# Shaping an antibody against a Pseudomonas DUF6957 protein

Target, a DUF6957 domain-containing protein: MSDAINTVTGLLTHAGTPSEGFTGSMEDAVATVHGGQKPFCIVAEWRIIEVDVDEAFRQFLAQDGLSPQIVYASNVLFHSLNKRQRGDWVRTTFMKSFTHGLLFESVNTLYVLMGHGTQVRGTGEAVLSIGR

Starting antibody Fv: VH: EVQLQESGPSLVKPSQTLSLTCSVTGDSVTSFHWSWIRKFPGNKLEYMGYIYQIGRAQYHPSLKSRISITRDTSKNQYYLQLNSVTTEDTATYYCASSGTGVWGAGTTVTVSS VL: DIVLTQSPATLSVTPGDSVSLSCRASQSVNKYLHWYQQKSHESPRLLIKYATTLASGIPSRFSGSGSGTDFTLSINSVETEDFGMYFCQQGNSFPLTFGGGTKLEIK

Predicted structure:
């Protein structure tokens, strides 16, 4: 149990490992992803969560080009399709790619991670309890 | 918290298709992965398969030719279909959240003439 | 398929006793071994995940140890509500498999 956080409160409040995201303006963030084919979402106050999963499931995800990381963010700043409002929170689906430490890609959405955040490790139960 | 409840027939005739529904509350069926597990008379458990966020499923190899796991996100339900059942498919069927380890109450299905 | 062999099949004890239940895998499952409890007329309840991690809401008298092929569930000072079936389950390799179970019963 040395690293995986098993409560939602612990998952959202643990210090975690510092991680630096995009340091430019909101306008610069939009310019970075504008014109792409995939919807995007710009978020602040974020954590990258390594989710503890069984090895068999990790391998199944890998067959689809996915890995067991997600982002939680308590502050959505913009969504290109207006599916989230400013100030909403988000819990993403599993990671397809993570580029330059600031672009987290899920299957359907590209997330721009604004400013400083953290990395933590959590259980599936803790992650599924976010927002409950 | 996540809660799961199985529903479907308690009696199915041999060669027919067994169809079960799992109703999920407290989270979305598109989160992580969702399982079907069965318990035979004599307390033997079998992990039948699971479905995850992109709608793809993985099945136990012995069942692969006759099993289907699907979902309906608008109803927050996922389903088991098991074709061409025999008396050896008599069991208690459980749905389960693989991410949290929470199981439904189970539904007993008897396959008999 | 990875076979999980649980022993003993039945363990008869008096409340207050401390007990250990064994699960042995036919090949390494690393840490991907979980323990479930199923009492009469109830659904299975997750006790221990990843060999050693206590699941949410589970009393601290339960603990798990082991890695690779040899795993133990320990109950320190059995209580009357602990009687029932105990199963191990591996998540290392598909197909996922369960052990045959250990019945914990009152002596």
């Amino acid at each position: 149990m040395s690293d995986a956080i098993n409560t939602v409160t612990g998952l959202l409040t643990h210090a975690g490992t510092p991680s630096e995201g995009f340091t430019g303006s909101m306008e610069d963030a939009v310019a970075t992803v504008h014109g792409g084919q995939k919807p995007f979402c710009i978020v602040a106050e974020w954590r990258i969560i390594e989710v503890d999963v069984d090895e068999a499931f990790r391998q199944f995800l890998a067959q689809d080009g996915l890995s067991p990381q997600i982002v939680y963010a308590s502050n959505v700043l913009f969504h290109s399709l207006n599916k989230r409002q400013r100030g909403d929170w988000v819990r993403t689906t599993f990671m397809k790619s993570f580029t330059h430490g600031l672009l987290f890609e899920s299957v359907n959405t590209l997330y721009v991670l604004m400013g400083h955040g953290t990395q933590v490790r959590g259980t599936g139960e803790a992650v599924l309890s976010i927002g409950r | 918290e996540v809660q799961l409840q199985e529903s479907g027939p308690s009696l199915v005739k041999p060669s027919q298709t067994l169809s079960l529904t799992c109703s999920v509350t407290g989270d979305s069926v598109t989160s992580f992965h969702w399982s079907w597990i069965r318990k035979f008379p004599g307390n033997k458990l079998e992990y039948m398969g699971y479905i995850y966020q992109i709608g793809r499923a993985q099945y136990h190899p012995s069942l692969k030719s006759r099993i289907s796991i699907t979902r309906d996100t608008s109803k927050n339900q996922y389903y088991l279909q098991l074709n061409s059942v025999t008396t050896e498919d008599t069991a208690t069927y459980y749905c389960a959240s693989s991410g949290t380890g929470v199981w439904g109450a189970g539904t007993t299905v008897t396959v008999s003439s | 398929d990875i076979v999980l062999t649980q022993s003993p099949a039945t363990l008869s004890v008096t409340p207050g006793d401390s007990v250990s239940l064994s699960c042995r895998a036919s090949q390494s499952v690393n840490k991907y071994l979980h323990w479930y409890q199923q009492k009469s007329h109830e659904s299975p309840r997750l006790l221990i995940k990843y060999a050693t991690t206590l699941a949410s809401g589970i009393p601290s008298r339960f603990s798990g140890s082991g890695s690779g092929t040899d795993f133990t569930l320990s109950i320190n000072s059995v209580e009357t509500e602990d009687f029932g079936m105990y199963f191990c389950q591996q998540g290392n390799s598909f197909p996922l498999t369960f052990g045959g179970g250990t019945k914990l019963e009152i002596k």

The site combines a helical face bearing Phe57 and Phe60, an acidic stretch around Asp54, a loop from Arg91 to Phe94, and a helix carrying Glu125 and Leu128. Binder residues are labelled heavy or light, and each chain is numbered sequentially. However plausible they look, all structures and binding effects here are computed, not measured.

## Round 1

Q: Heavy Thr100 rests against target Glu125 and Leu128, and light Asn92 shares a backbone hydrogen bond with Ala56. What consequence do arginine in place of Thr100 and tyrosine in place of Asn92 have for predicted binding?

A: Essentially none, so the parent sequence stays. Arg100 hydrogen-bonds to the Leu128 backbone but sits near the like-charged target Arg132. Tyr92 keeps the backbone bond and adds contact with Glu55. Gains and costs may cancel.

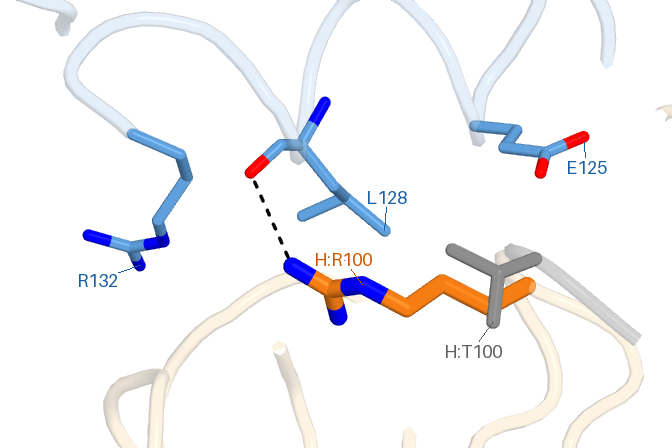
Arginine in place of heavy Thr100 near Glu125, Leu128 and Arg132, with the old side chain gray, the new one orange and target residues blue. These views use one predicted model apiece and draw its polar contacts as dashes; the text counts only contacts that most of the models share.

## Round 2

Q: Heavy Ser31 hydrogen-bonds to target Arg91, and heavy His33 touches Phe57. Light Tyr50 lies along Asp52 to Asp54, and light Gly91 bonds to the Glu55 and Ala56 backbone. Are glutamate in place of Ser31, tyrosine in place of both His33 and Gly91, and asparagine in place of Tyr50 a predicted upgrade?

A: No, they are a large downgrade. No reliable binding arrangement emerges. Crowding at the closely fitted Gly91 is one possible cause among four substitutions.

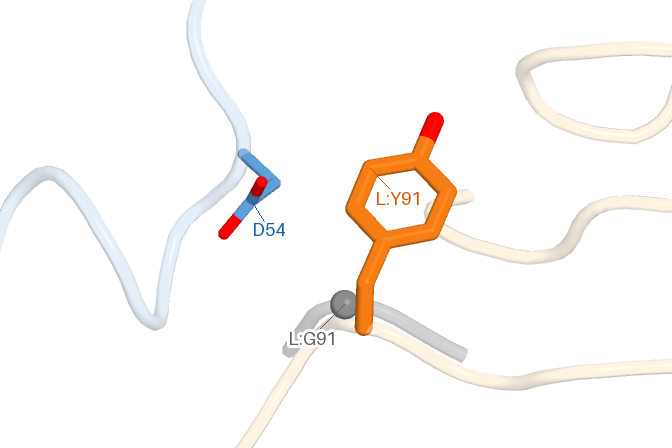
Tyrosine in place of light Gly91, near target Asp54.

## Round 3

Q: Heavy Gln58 leans on target Phe60, and heavy Thr100 on Glu125 and Leu128. Could asparagine in place of Gln58 and arginine in place of Thr100 cost the binder some grip?

A: Yes, the predicted grip loosens sharply. The model cannot place the binder with confidence, leaving no contacts to explain why.

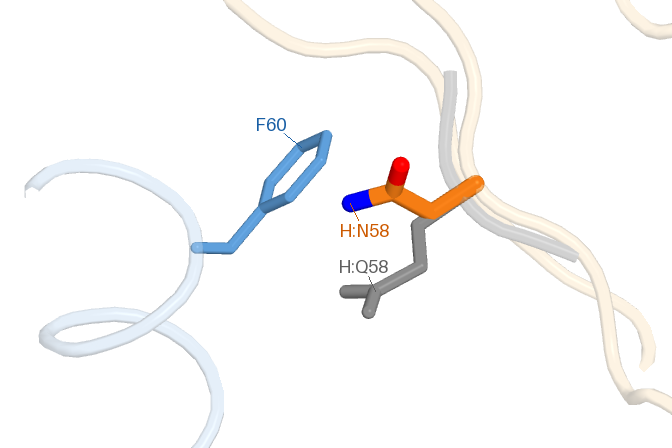
Asparagine in place of heavy Gln58, overlaid on the parent's pose beside target Phe60.

## Round 4

Q: Heavy Gln53 touches target Thr93 and Phe94, bonding to the latter's backbone, while light Tyr32 covers Asp54 and Glu55. In the model, do arginine in place of Gln53 and tryptophan in place of Tyr32 tighten or loosen the complex?

A: They loosen the modelled complex greatly, and its geometry becomes uncertain. Both side chains grow, and either may be too large for its space.

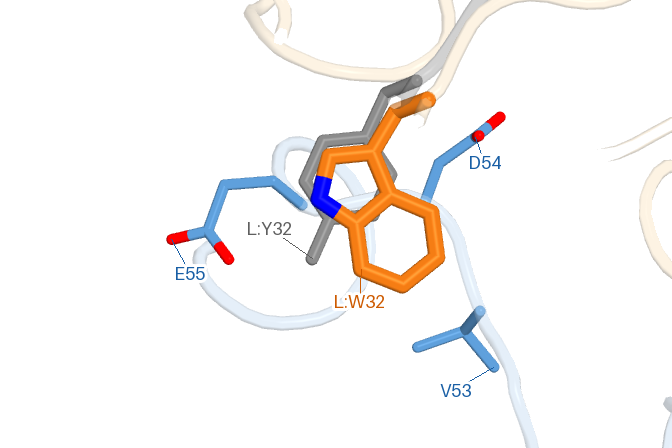
Tryptophan in place of light Tyr32, overlaid on the parent's pose beside target Val53, Asp54 and Glu55.

## Round 5

Q: Heavy Gly26 bonds through its backbone to target Arg132, and heavy Arg56 engages Phe60, Gln63 and Asp64. Light Leu54 has no steady partner, and light Asn92 bonds to Ala56. What follows from alanine in place of Gly26, glycine in place of Arg56, histidine in place of Leu54 and aspartate in place of Asn92?

A: Predicted binding becomes much weaker, with no dependable pose. Removing Arg56 is a plausible cause, since glycine cannot supply its packing or its salt bridge to Asp64.

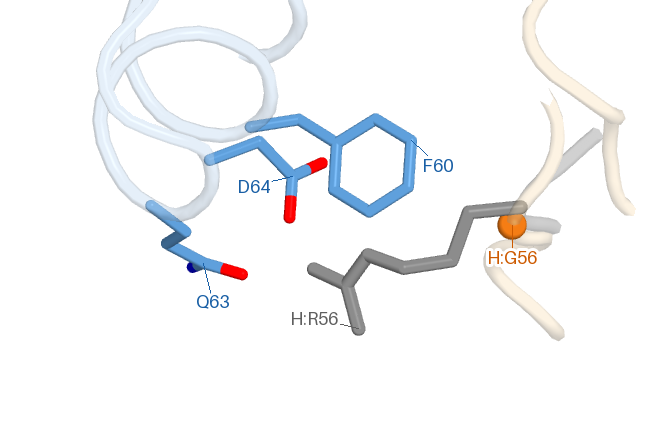
Glycine in place of heavy Arg56, overlaid on the parent's pose beside target Phe60, Gln63 and Asp64.

## Round 6

Q: Heavy Ser31 hydrogen-bonds to target Arg91, and heavy His33 touches Phe57. Are tyrosine in place of Ser31 and phenylalanine in place of His33 an upgrade over the parent sequence?

A: Yes, they are a predicted upgrade, and both carry forward. Tyr31 packs against Arg91 and Thr93, while Phe33 reaches Phe57, Leu61 and Phe94. Heavy Ser98 and light Leu96 also meet Phe57. The pair probably helps by burying more nonpolar surface.

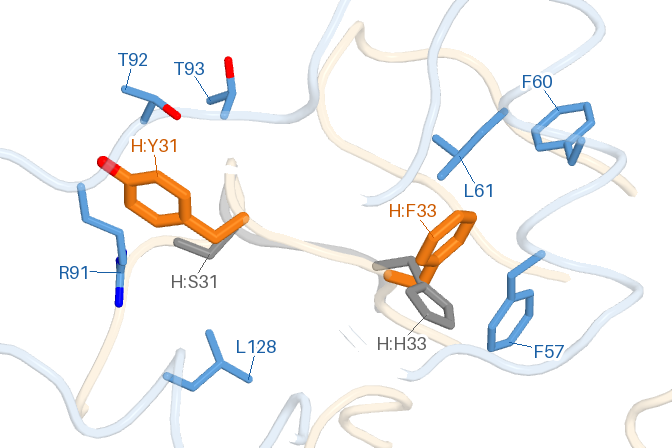
Tyrosine in place of heavy Ser31 and phenylalanine in place of heavy His33, among target Phe57, Leu61, Arg91 and Thr93.

## Round 7

Q: Light His34 touches and hydrogen-bonds to target Asp54, and light Asn92 starts out backbone-bonded to Ala56. Could lysine in place of His34 and valine in place of Asn92 cost some grip?

A: Yes, the predicted grip loosens greatly. Lys34 forms a salt bridge with Asp54, but Val92 touches Glu55 without the Ala56 bond, and light Tyr50 loses its packing against Val53 and Asp54. The new charge pair apparently cannot repay the disturbed fit.

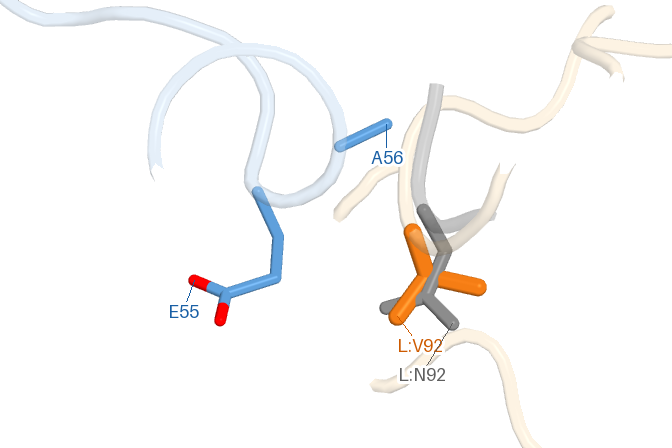
Valine in place of light Asn92, near target Glu55 and Ala56.

## Round 8

Q: Heavy Tyr52 contacts target Phe60, Leu61 and Leu66 and hydrogen-bonds to Asp64, while light Ser93 grazes Ala56. Do serine in place of Tyr52 and proline in place of Ser93 tighten or loosen the modelled complex?

A: They tighten the modelled complex, and both join the parent sequence. Ser52 touches only Phe60, and Pro93 still just grazes Ala56. Light Lys49 gains contact with Thr123 and light Asn92 with Glu55, but other contacts vanish, so the interface offers no clear explanation.

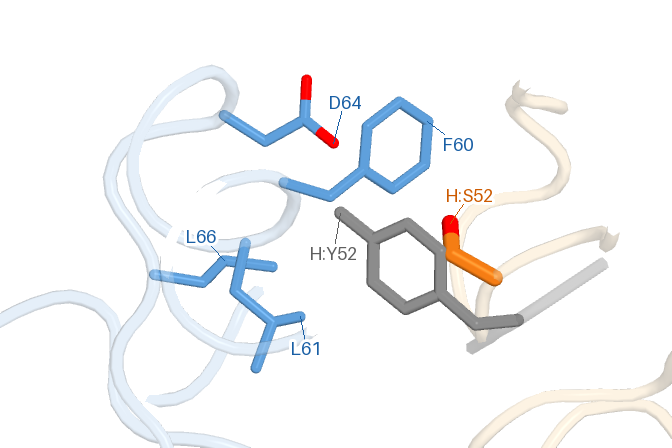
Serine in place of heavy Tyr52, near target Phe60, Leu61, Asp64 and Leu66.

## Round 9

Q: Heavy Gln53 holds target Thr93 and Phe94, and light Gly91 bonds to the Glu55 and Ala56 backbone. What consequence do glutamate in place of Gln53 and serine in place of Gly91 have?

A: Predicted binding becomes weaker. Both keep the old contacts, and Ser91 adds a hydrogen bond to Asp54. However, light His34 loses its packing there, and light Lys49 loses its salt bridge to Glu125. A shifted light chain or the added negative charge could be responsible.

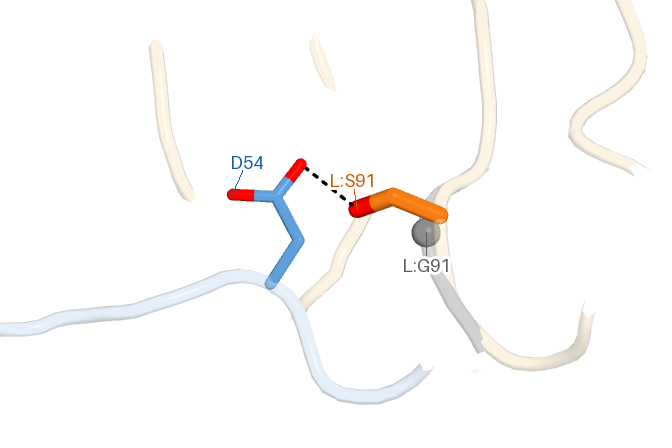
Serine in place of light Gly91, near target Asp54.

## Round 10

Q: Heavy Phe33 touches target Phe57 and Leu61, and heavy Gln53 holds Thr93 and Phe94. Light Tyr50 and Gly91 line the stretch from Asp52 to Ala56. Are arginine in place of Phe33, isoleucine in place of Gln53, lysine in place of Tyr50 and valine in place of Gly91 an upgrade?

A: No, they are a steep predicted downgrade, without a trustworthy pose. Arg33 would bring charge into a nonpolar patch and Ile53 cannot form a side-chain hydrogen bond, though the light substitutions may matter as much.

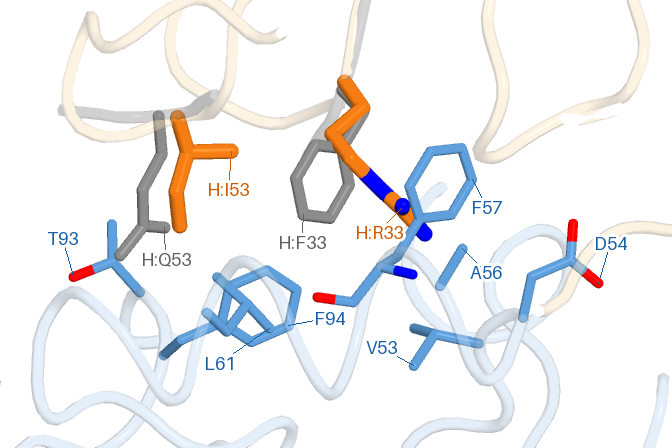
Isoleucine in place of heavy Gln53 and arginine in place of heavy Phe33, overlaid on the parent's pose near target Phe57, Leu61, Thr93 and Phe94.

## Round 11

Q: Heavy Thr30 has no steady partner, heavy Gln58 touches target Phe60, heavy Thr100 touches Leu128, and light Pro93 grazes Ala56. Could aspartate in place of Thr30, asparagine in place of Gln58, arginine in place of Thr100 and serine in place of Pro93 cost some grip?

A: No, the predicted grip tightens, and all four carry forward. Arg100 packs against Leu128 and hydrogen-bonds to its backbone and to Ser129, despite nearby Arg132. The other three contact much what their predecessors did. The new bonds may help, but Asn58 with Arg100 fares badly in round 3, so the surrounding sequence evidently matters.

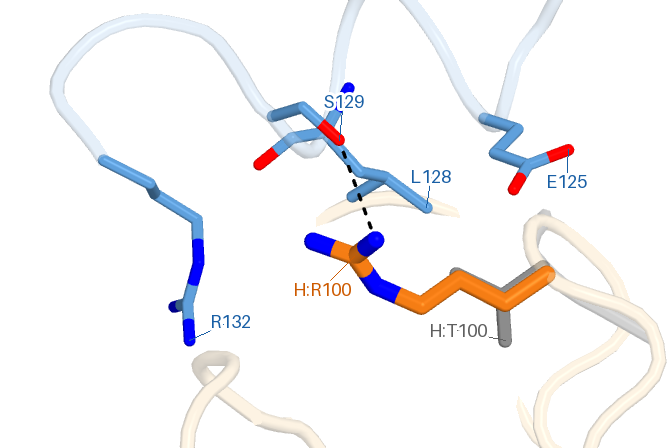
Arginine in place of heavy Thr100, near target Glu125, Leu128, Ser129 and Arg132.

## Round 12

Q: Heavy Arg100 bonds to target Leu128 and Ser129, and light Leu96 touches Phe57. Do glutamine in place of Arg100 and isoleucine in place of Leu96 tighten or loosen the modelled complex?

A: They loosen the modelled complex. Ile96 still meets Phe57, while Gln100 keeps the Leu128 packing but neither hydrogen bond. Those bonds seem worth more than relief from the repulsion with Arg132.

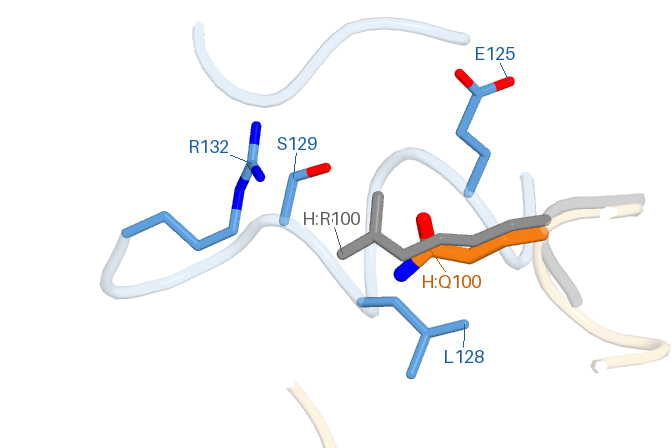
Glutamine in place of heavy Arg100, near target Glu125, Leu128, Ser129 and Arg132.

## Round 13

Q: Heavy Gly26 and Asp27 hold target Arg132 by a backbone bond and a salt bridge. Heavy Ser52 touches Phe60, and light Lys49 binds Asn6 and Glu125. What follows from arginine in place of Gly26, asparagine in place of Asp27, glycine in place of Ser52 and valine in place of Lys49?

A: Predicted binding becomes weaker. Arg26 keeps the backbone bond and Gly52 skims Phe60, but Asn27 and Val49 each give up a salt bridge. Those losses probably outweigh a new bridge from heavy Arg100 to Glu125.

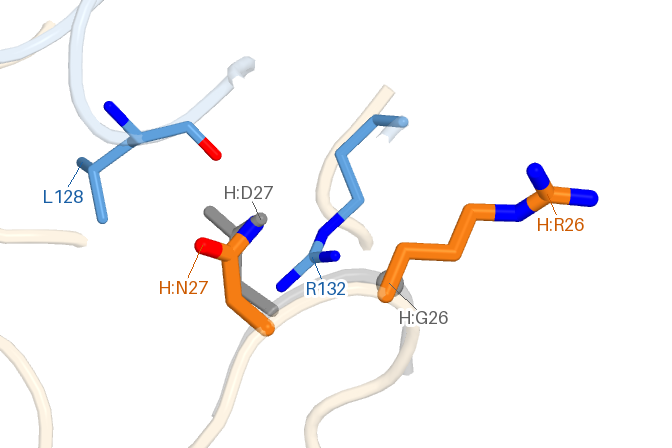
Asparagine in place of heavy Asp27 and arginine in place of heavy Gly26, near target Leu128 and Arg132.

## Round 14

Q: Heavy Tyr31 now spans target Arg91 to Thr93, Val127 and Leu128, with hydrogen bonds to Arg91 and Thr92. Heavy Phe33 touches Phe57, Leu61 and Phe94, heavy Asn58 touches Phe60, and light Lys49 binds Asn6 and Glu125. Are leucine in place of Tyr31, methionine in place of Phe33, aspartate in place of Asn58 and arginine in place of Lys49 an upgrade?

A: No, they are a predicted downgrade. Leu31 packs without hydrogen bonds, Met33 trades Leu61 and Phe94 for Phe60, and Asp58 stays on Phe60. Arg49 finds no steady partner despite keeping the charge. Shape and hydrogen bonding seem to count beyond general chemical character.

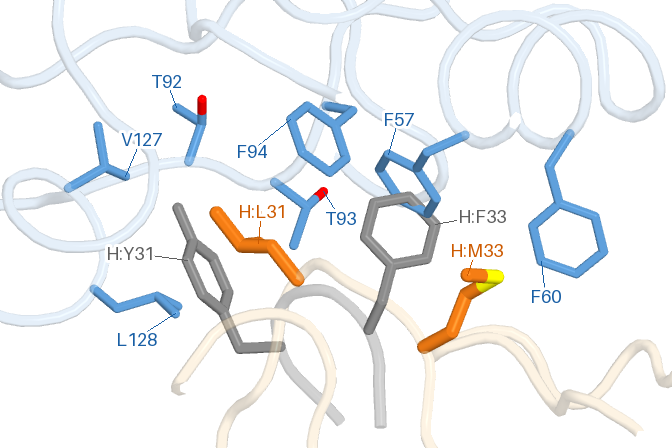
Leucine in place of heavy Tyr31 and methionine in place of heavy Phe33, among target Phe57, Phe60, Thr93, Phe94 and Leu128.

## Round 15

Q: Heavy Ser52 touches target Phe60, and light Asn92 bonds to the Ala56 backbone. Could glycine in place of Ser52 and tyrosine in place of Asn92 cost some grip?

A: No, the predicted grip stays about the same, and the parent sequence is kept. Gly52 hardly reaches Phe60, but heavy Phe33 picks up that contact, perhaps compensating. As in round 1, Tyr92 preserves the backbone bond and touches Glu55.

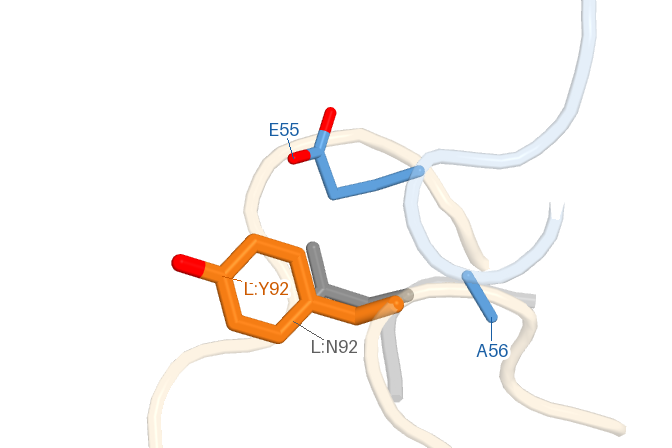
Tyrosine in place of light Asn92, near target Glu55 and Ala56.

## Round 16

Q: Heavy Tyr31 bonds to target Arg91 and Thr92, heavy Asn58 touches Phe60, and heavy Arg100 bonds to Leu128 and Ser129. Light Lys31 sits near the like-charged Arg121. Do leucine in place of both Tyr31 and Asn58, glutamate in place of Arg100 and asparagine in place of Lys31 tighten or loosen the modelled complex?

A: They loosen the modelled complex. Glu100 forms a salt bridge with Arg132, light Asn31 removes a repulsion, and Leu58 keeps Phe60. Yet the hydrogen bonds of Tyr31 and Arg100 disappear, which probably costs more than the better charge matching returns.

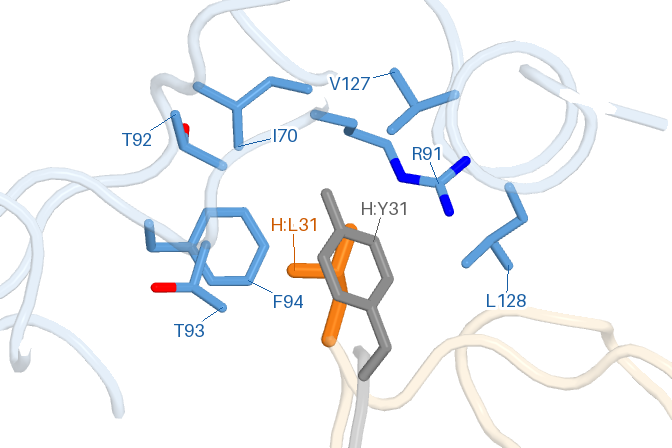
Leucine in place of heavy Tyr31, near target Arg91, Thr92, Thr93, Phe94 and Leu128.

## Round 17

Q: Heavy Tyr31 lies between the target's Arg91 loop and Leu128, and heavy Arg100 bonds to Leu128 and Ser129. What consequence do serine in place of Tyr31 and valine in place of Arg100 have?

A: Predicted binding becomes much weaker. Ser31 only brushes the target, and Val100 packs against Gly124, Glu125 and Leu128 without hydrogen bonds. Emptying the tyrosine's niche likely compounds the loss of arginine's bonds.

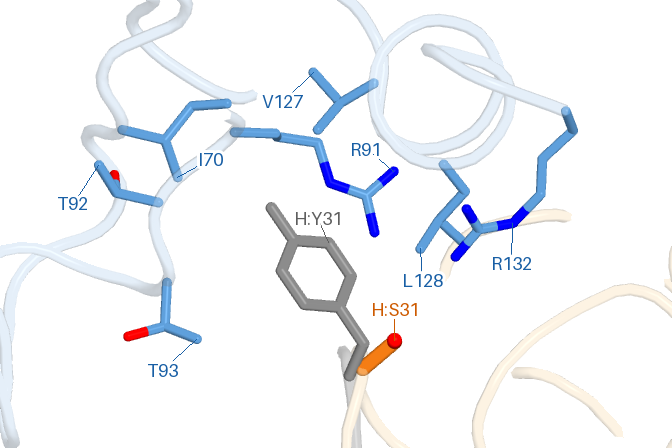
Serine in place of heavy Tyr31, near target Arg91, Thr92, Thr93, Val127 and Leu128.

## The resulting design

The best design comes from round 11, with a confidently modelled interface and far stronger predicted binding than the start. It carries heavy Asp30, Tyr31, Phe33, Ser52, Asn58 and Arg100, and the original light chain.

Its sequence: VH: EVQLQESGPSLVKPSQTLSLTCSVTGDSVDYFFWSWIRKFPGNKLEYMGYISQIGRANYHPSLKSRISITRDTSKNQYYLQLNSVTTEDTATYYCASSGRGVWGAGTTVTVSS VL: DIVLTQSPATLSVTPGDSVSLSCRASQSVNKYLHWYQQKSHESPRLLIKYATTLASGIPSRFSGSGSGTDFTLSINSVETEDFGMYFCQQGNSFPLTFGGGTKLEIK

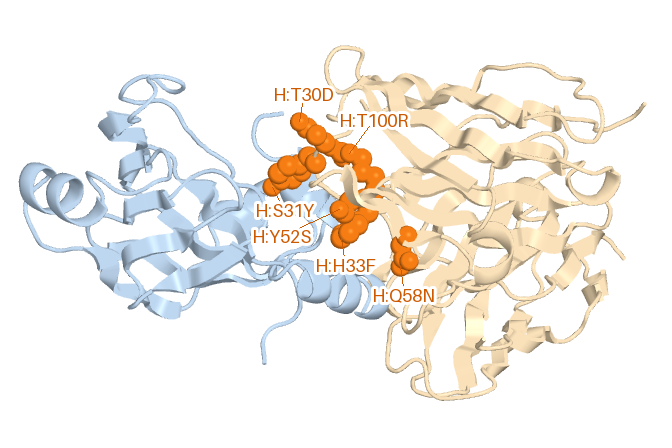
The final complex, with the target pale blue, the binder pale orange and side chains that differ from the start as orange spheres.

## What this target wants

Because substitutions come in groups, preferences at single positions are inferences. The predictions favor an aromatic core at heavy 31 to 33: tyrosine to pack and hydrogen-bond along the target's Arg91 loop, then two phenylalanines against the nonpolar surface around Phe57, Phe94 and Leu128. Heavy 52 can be small, and in this setting arginine at heavy 100 suits Leu128 and Ser129.

Around that core, they favor keeping three salt bridges: heavy Asp27 to Arg132, heavy Arg56 to Asp64, and light Lys49 to Glu125. They also favor heavy Gln53 against Phe94, and light Tyr32, His34, Tyr50 and Gly91 along the target's Asp52 to Ala56 stretch.

The changes to avoid, by these predictions, are adding a side chain at light 91, shrinking heavy Tyr31, putting charge at heavy 33, and giving up established packing or hydrogen bonds for a new charge pair.